Client: The target is an ArsR family transcriptional regulator, with this sequence: MATDQTRTVDDAPDDPADLLPEESVLDLDEYLDMHAAVGHRTRYEILYRLVHRNEMSPKELEDALEIDDSTLHYHLNKLVDVGLVEKRQRTERGQDGLYTYYRATVFGEVTLTDGVDELIRGEQSFEAMYNSSSKKREIQASNALNSTNSFKRVSKRIGQ

The starting minibinder is: MELKDNEALIIVEPTKNHIDMIVEFRGSIYFFVWSKKKKVMELISQRKPDGSIGYSTDGLPQSYKDAILEIFKYADENKITEPFAFILKVN

Modelled complex:
């Protein structure tokens, strides 16, 4: 069953840094650090939940993963440091003080869905993946619409 | 959410060092990032309507690509830190 003849050694450059586009936002080491961070079971599980659940508080993550607070924050900090996760705060309605939550960045989403999940995905269908991402974006859009002036200013600037 | 053919859903999510943008247009989902330090944008990945992964903006008309760049510049210049989203229609 071997398909043999036209399988060439690929046209990969001698220096792997040359795989990067001319206007890359990250260098190769930064990409490698991201992948090393997600290569840990607890950090993979954190990122997986944030990608598919939009955003989660530390308490929600502790409960979902059944780990203690110090272990969770150790791993969250590593994910934040490499840019896969972002820590944020907001004011809860009817509550004093700030609500701390975490969300996956674009790098976090792409590293998980286009990388790790593609490698371990067996029967996952296109519709399941697409609907999860669309739902997250709809929730994010709903949560972000509080900045009506920002919408109007952006639309006005670009002719909308 | 159901978008018309000439509508793009734009979700902008600023982070500490970058500004993330997710663009849904004609069934494709594009993941862009802007570097605040380098002042450049990059398409990181694309999800095509059939579920396959892509790395091309060919499905985005130039007017939409130009608008995306201006949205990044606006968010960076105005130091926007909160996520926002809107429907973009470029004539």
């Amino acid at each position: 069953m071997a398909t043999d003849q036209t399988r060439t050694v690929d046209d990969a450059p001698d220096d792997p840094a040359d795989l990067l586009p001319e206007e890359s936002v990250l260098d190769l080491d930064e990409y490698l650090d991201m992948h090393a961070a997600v290569g840990h079971r607890t950090r993979y599980e954190i990122l997986y939940r944030l990608v598919h659940r939009n955003e989660m508080s530390p308490k929600e993550l502790e409960d979902a993963l059944e780990i203690d607070d110090s272990t969770l924050h150790y791993h969250l900090n590593k994910l934040v440091d490499v840019g896969l996760v972002e820590k944020r705060q907001r004011t809860e309605r009817g509550q004093d003080g700030l609500y701390t939550y975490y969300r996956a960045t674009v790098f976090g989403e792409v590293t998980l869905t286009d990388g790790v999940d593609e490698l371990i995905r067996g029967e996952q269908s296109f519709e399941a993946m697409y609907n999860s991402s669309s739902k997250k974006r709809e929730i994010q859009a709903s949560n972000a619409l509080n900045s009506t002036n920002s919408f109007k200013r952006v639309s006005k600037r670009i002719g909308q | 959410m159901e978008l018309k053919d000439n509508e793009a859903l734009i979700i902008v999510e600023p982070t500490k060092n970058h500004i993330d943008m997710i663009v849904e247009f004609r069934g494709s989902i594009y993941f862009f990032v802007w570097s605040k330090k380098k002042k450049v944008m990059e398409l990181i990945s694309q999800r095509k309507p059939d579920g396959s992964i892509g790395y091309s903006t060919d499905g985005l008309p130039q007017s939409y690509k130009d608008a995306i760049l201006e949205i990044f510049k606006y968010a960076d210049e105005n130091k926007i830190t909160e996520p926002f989203a809107f429907i973009l229609k470029v004539n």

Consultant: All structures and binding effects discussed here are predictions, not experimental findings.

Client: The binder's loop residue T15 rests against target E86. Would T15H be preferred over the starting sequence?

Consultant: No, the start is predicted to bind far better. The variant has no reliable placement on the target, so its contacts are unknown. A histidine ring may fit poorly where compact threonine sits.

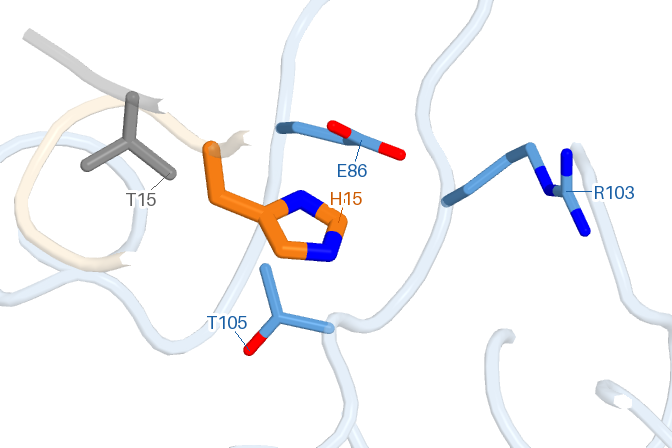
T15H is shown near target E86, R103 and T105, with the old side chain gray, the new one orange and target residues blue. Only one of the repeated predictions is pictured each time, with dashes for its possible hydrogen bonds; some don't hold up in repeat predictions, and the text doesn't count them.

Client: In the binder's third strand, I29 touches target Y130. Would I29M be a gain or a loss?

Consultant: A large predicted loss, with no convincing bound arrangement. Methionine is also hydrophobic, but isoleucine's branched shape may suit the strand better.

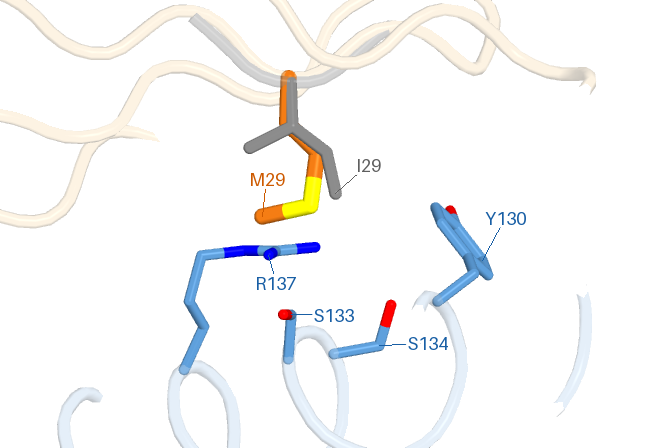
I29M is overlaid on the parent's pose beside target Y130, S133, S134 and R137.

Client: On that strand, V33 meets target V25, V106 and F107. Does V33L make a better binder?

Consultant: No, a much worse one is predicted, and its position is uncertain. The larger leucine may crowd this hydrophobic patch.

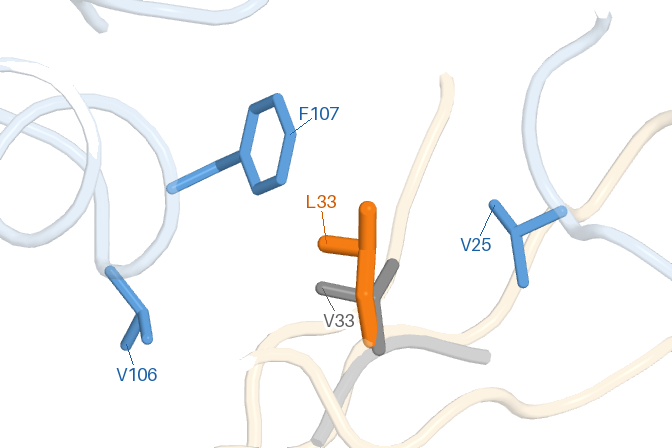
V33L appears with target V25, V106 and F107.

Client: E77, in the binder's helix, forms a salt bridge with target R157. Does E77D weaken binding?

Consultant: No, predicted binding looks unaffected, and the parent sequence stays. The shorter aspartate loses the bridge and binder Y74 leaves target R153, while binder E42 gains contacts with target S24 and V25. The bridge seems dispensable, though those gains may compensate.

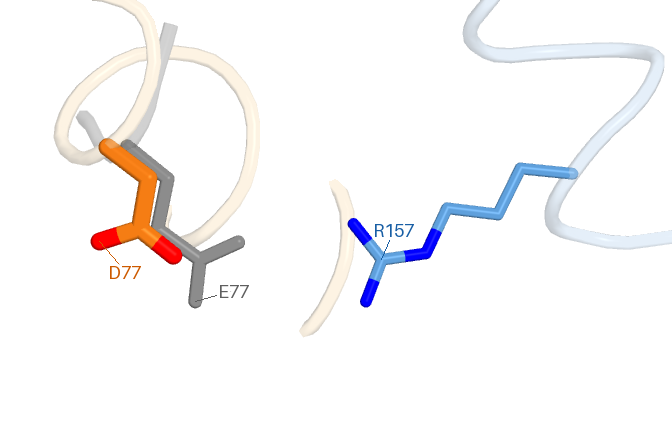
E77D is shown beside target R157.

Client: F31, in the third strand, lies against target V106, E109 and V110. What does F31H do to affinity?

Consultant: It lowers predicted affinity sharply, leaving no dependable complex. Histidine's polar ring may be poorly accommodated against the two valines.

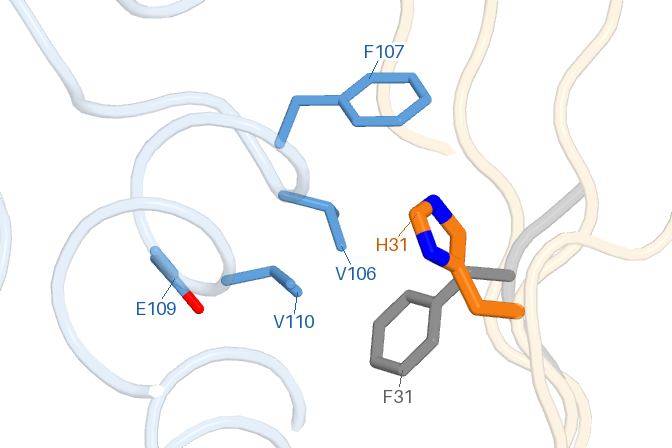
F31H appears with target V106, F107, E109 and V110.

Client: P14, in the first strand, only grazes target R88. Would P14Y be preferred over the parent sequence?

Consultant: No, the parent sequence is expected to bind far better. The variant cannot be placed reliably, perhaps because proline shapes the backbone here or tyrosine is too bulky.

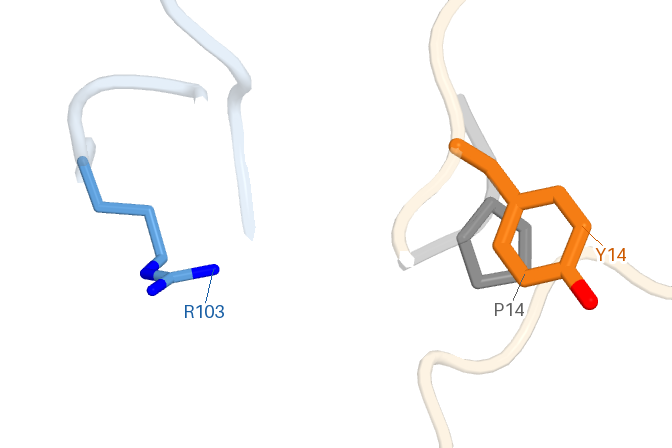
P14Y is shown near target R103.

Client: The binder's loop residue K38 hydrogen-bonds to the backbone of target S24. Is K38M a gain or a loss?

Consultant: A large computed loss, with no clear binding geometry. Methionine lacks lysine's charged, hydrogen-bonding tip, which may be the reason.

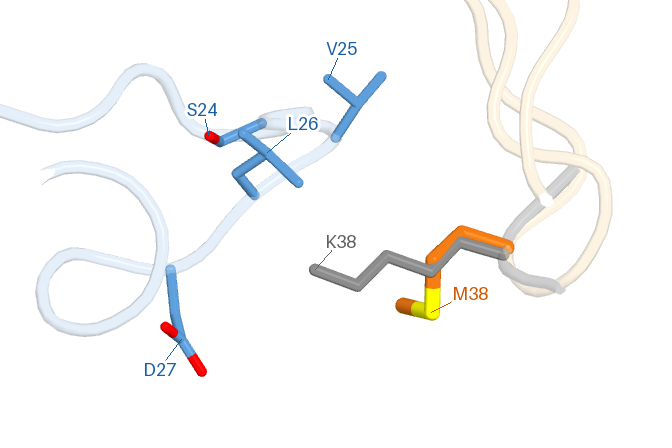
K38M is overlaid on the parent's pose near target S24, V25, L26 and D27.

Client: D20, in the second strand, touches target V106 and hydrogen-bonds to its backbone. G51, in the fifth, brushes target F126. Does D20M/G51Y improve the binder?

Consultant: No, it is predicted to be much worse, without a credible docked position. Losing aspartate's hydrogen bond could hurt, as could replacing glycine with a large ring. This design cannot separate the two.

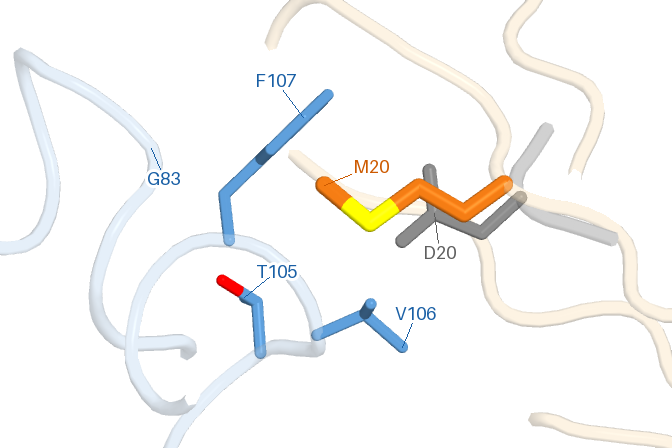
D20M appears with target G83, T105, V106 and F107.

Client: The binder's loop residue P83 leans on target R88. Does P83G weaken binding?

Consultant: Yes, greatly in the prediction, and the complex is uncertain. Glycine removes proline's contact surface and probably loosens the loop.

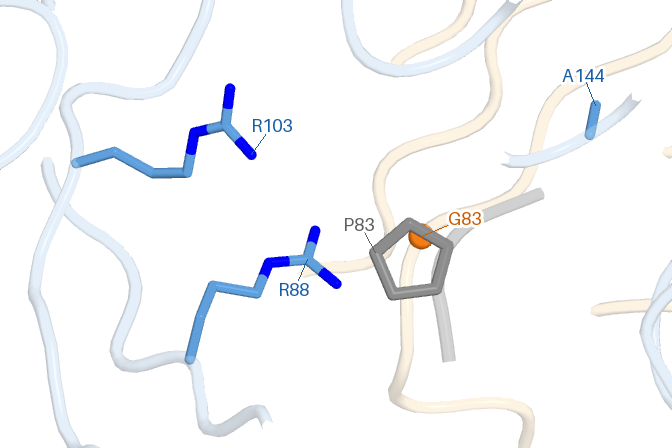
P83G is shown with target R88, R103 and A144.

Client: F32, in the third strand, hardly reaches target V106, and loop residue G59 has no lasting target contact. What does F32W/G59E do to affinity?

Consultant: It raises predicted affinity substantially, so this becomes the parent sequence. W32 still only grazes V106, and E59 has no steady target partner. Elsewhere, binder H18 now meets target V25, and binder F84 meets target S150. The benefit may come indirectly through the fold, and neither change can take sole credit.

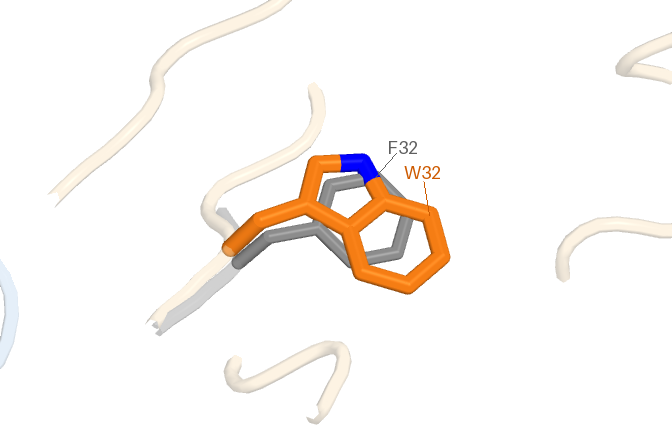
F32W is shown with no target residue close enough to draw.

Client: K48, in the fourth strand, skims target Y130. Would K48L be preferred over this parent sequence?

Consultant: No, the parent sequence is predicted to bind better. Leucine still skims Y130. Binder V40 and E42 gain packing with target V25, but binder M1, H18 and I22 lose packing with target E138, V25 and V106, respectively. The cost may lie in that shift.

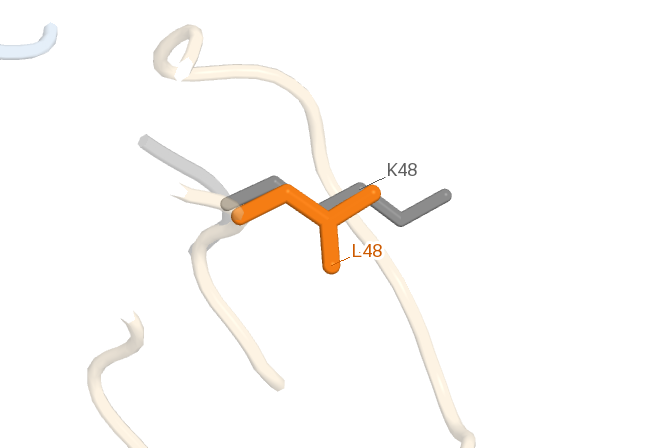
K48L appears with no target residue in drawing range.

Client: W32 has just that glancing contact with target V106. Would W32L be a gain or a loss?

Consultant: A large predicted loss, with no trustworthy placement. Both phenylalanine and tryptophan allow a defined complex, so an aromatic ring here may support the binder's own structure.

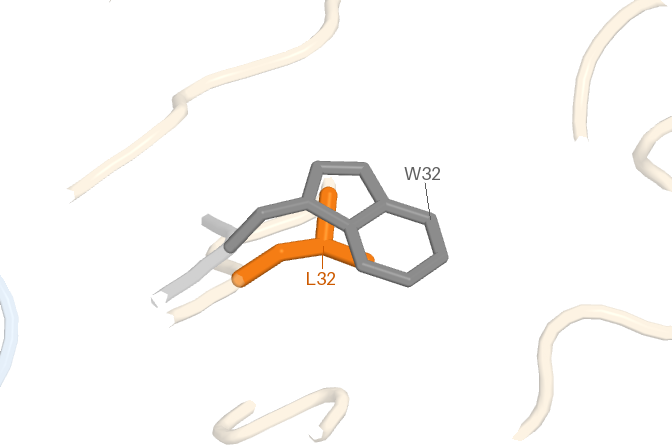
W32L is shown with no target residue near enough to include.

Client: Binder F31 covers target V106, E109 and V110, while F84, in the sixth strand, touches target S150 and V154. Does F31S/F84Y make a better binder?

Consultant: No, it is predicted to be about the same, and is not kept. S31 retains only V106, while Y84 shifts to target T148 and R153. Binder M1, K16 and I22 also lose contacts. Tyrosine might offset these losses, or small serine might fit where histidine does not; the contacts don't settle it.

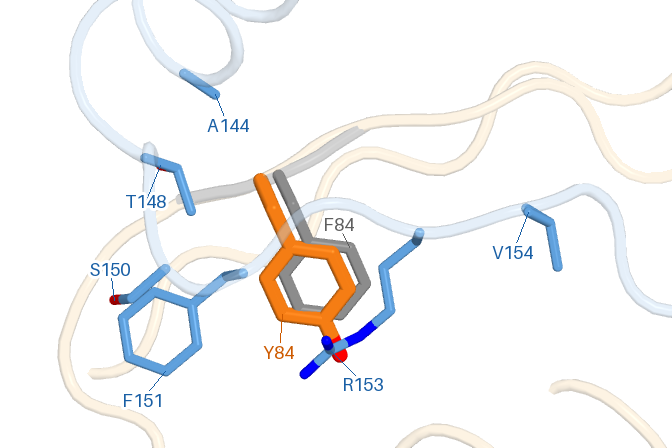
F84Y appears with target A144, T148, S150, F151, R153 and V154.

Client: The binder's loop residue Y55 lightly touches target D114. Does Y55K weaken binding?

Consultant: No, it strengthens predicted binding and joins the parent sequence. K55 has no steady target contact, but binder H18 gains one with target F107. A positive charge may suit the acidic surface around D114, although no salt bridge from K55 appears.

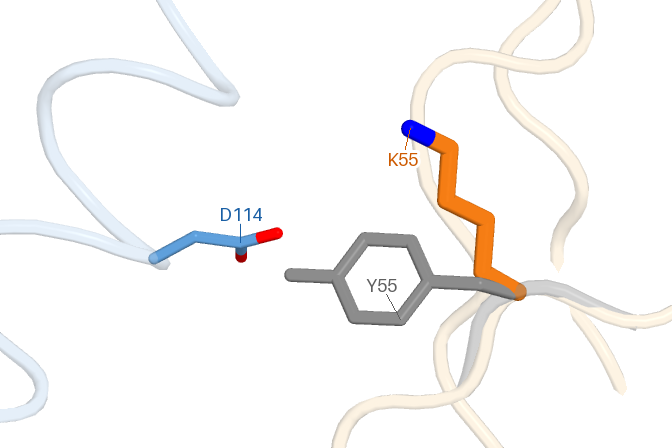
Y55K is shown near target D114.

Client: Binder F31 now contacts target V106, E109, V110 and R137, and loop residue I80 meets target S150. What does F31I/I80V do to affinity?

Consultant: It lowers predicted affinity greatly. I31 keeps only V106, and V80 scarcely reaches S150. Binder M1 and I22 lose contacts, while the binder's T15 to N17 loop gains some with target T105 and D81. Shrinking both side chains may shift how the binder sits, but neither can be blamed alone.

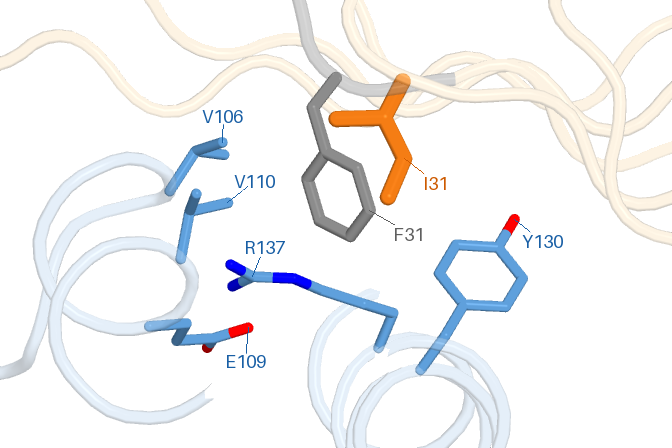
F31I appears with target V106, E109, V110, Y130 and R137.

Client: Binder D20 hydrogen-bonds to the backbone of target V106. S45, in the fourth strand, touches target V110 and hydrogen-bonds to target D114. Would D20S/S45P be preferred over the parent sequence?

Consultant: No, the parent sequence is expected to bind far better. S20 still touches V106 and P45 only brushes its partners, with both hydrogen bonds gone. Binder H18 and V33 also lose packing, despite gains elsewhere. The missing bonds may explain this, and proline may distort the strand.

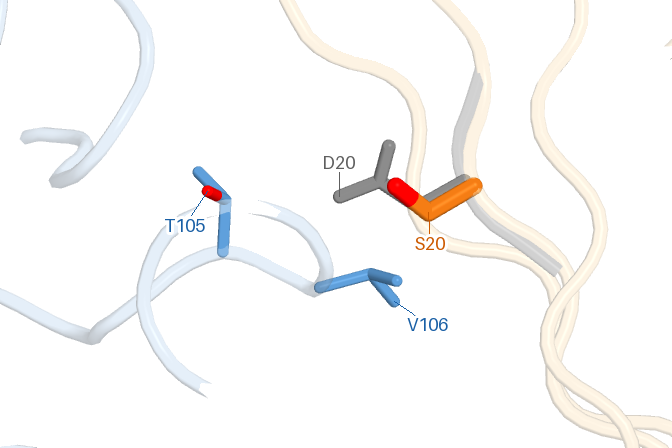
D20S is shown beside target T105 and V106.

Client: Which design is best overall?

Consultant: F32W/G59E/Y55K, predicted to bind far better than the start, with a confidently modelled interface: MELKDNEALIIVEPTKNHIDMIVEFRGSIYFWVWSKKKKVMELISQRKPDGSIGKSTDELPQSYKDAILEIFKYADENKITEPFAFILKVN

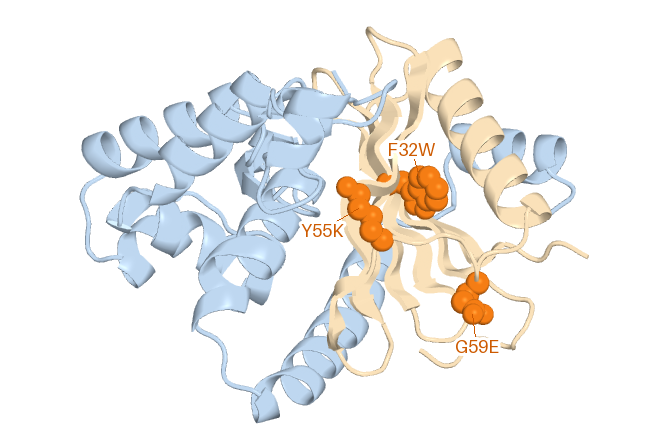
The final complex shows the target in pale blue and the binder in pale orange, with the F32W/G59E/Y55K side chains as orange spheres.

Client: What does this target want from a binder?

Consultant: The predictions favor a hydrophobic strand face, with binder F31, V33 and I44 over the patch formed by target V25, V106, F107 and V110. Around it, binder D20, K38 and S45 supply hydrogen bonds, and R47 pairs with target D114 and E118. Binder Y74, F84 and F86 lay aromatic rings around target V154, though their individual importance is untested.

They also favor an aromatic residue at binder position 32, best seen as W32 together with E59, and lysines at 48 and 55. The E77 bridge looks optional, and S31 is tolerated alongside Y84. They disfavor replacing the prolines at 14 and 83, enlarging T15 or V33, putting methionine at 29 or histidine at 31, trimming F31 and I80 together, and changes that strip away the hydrogen bonds around the hydrophobic face.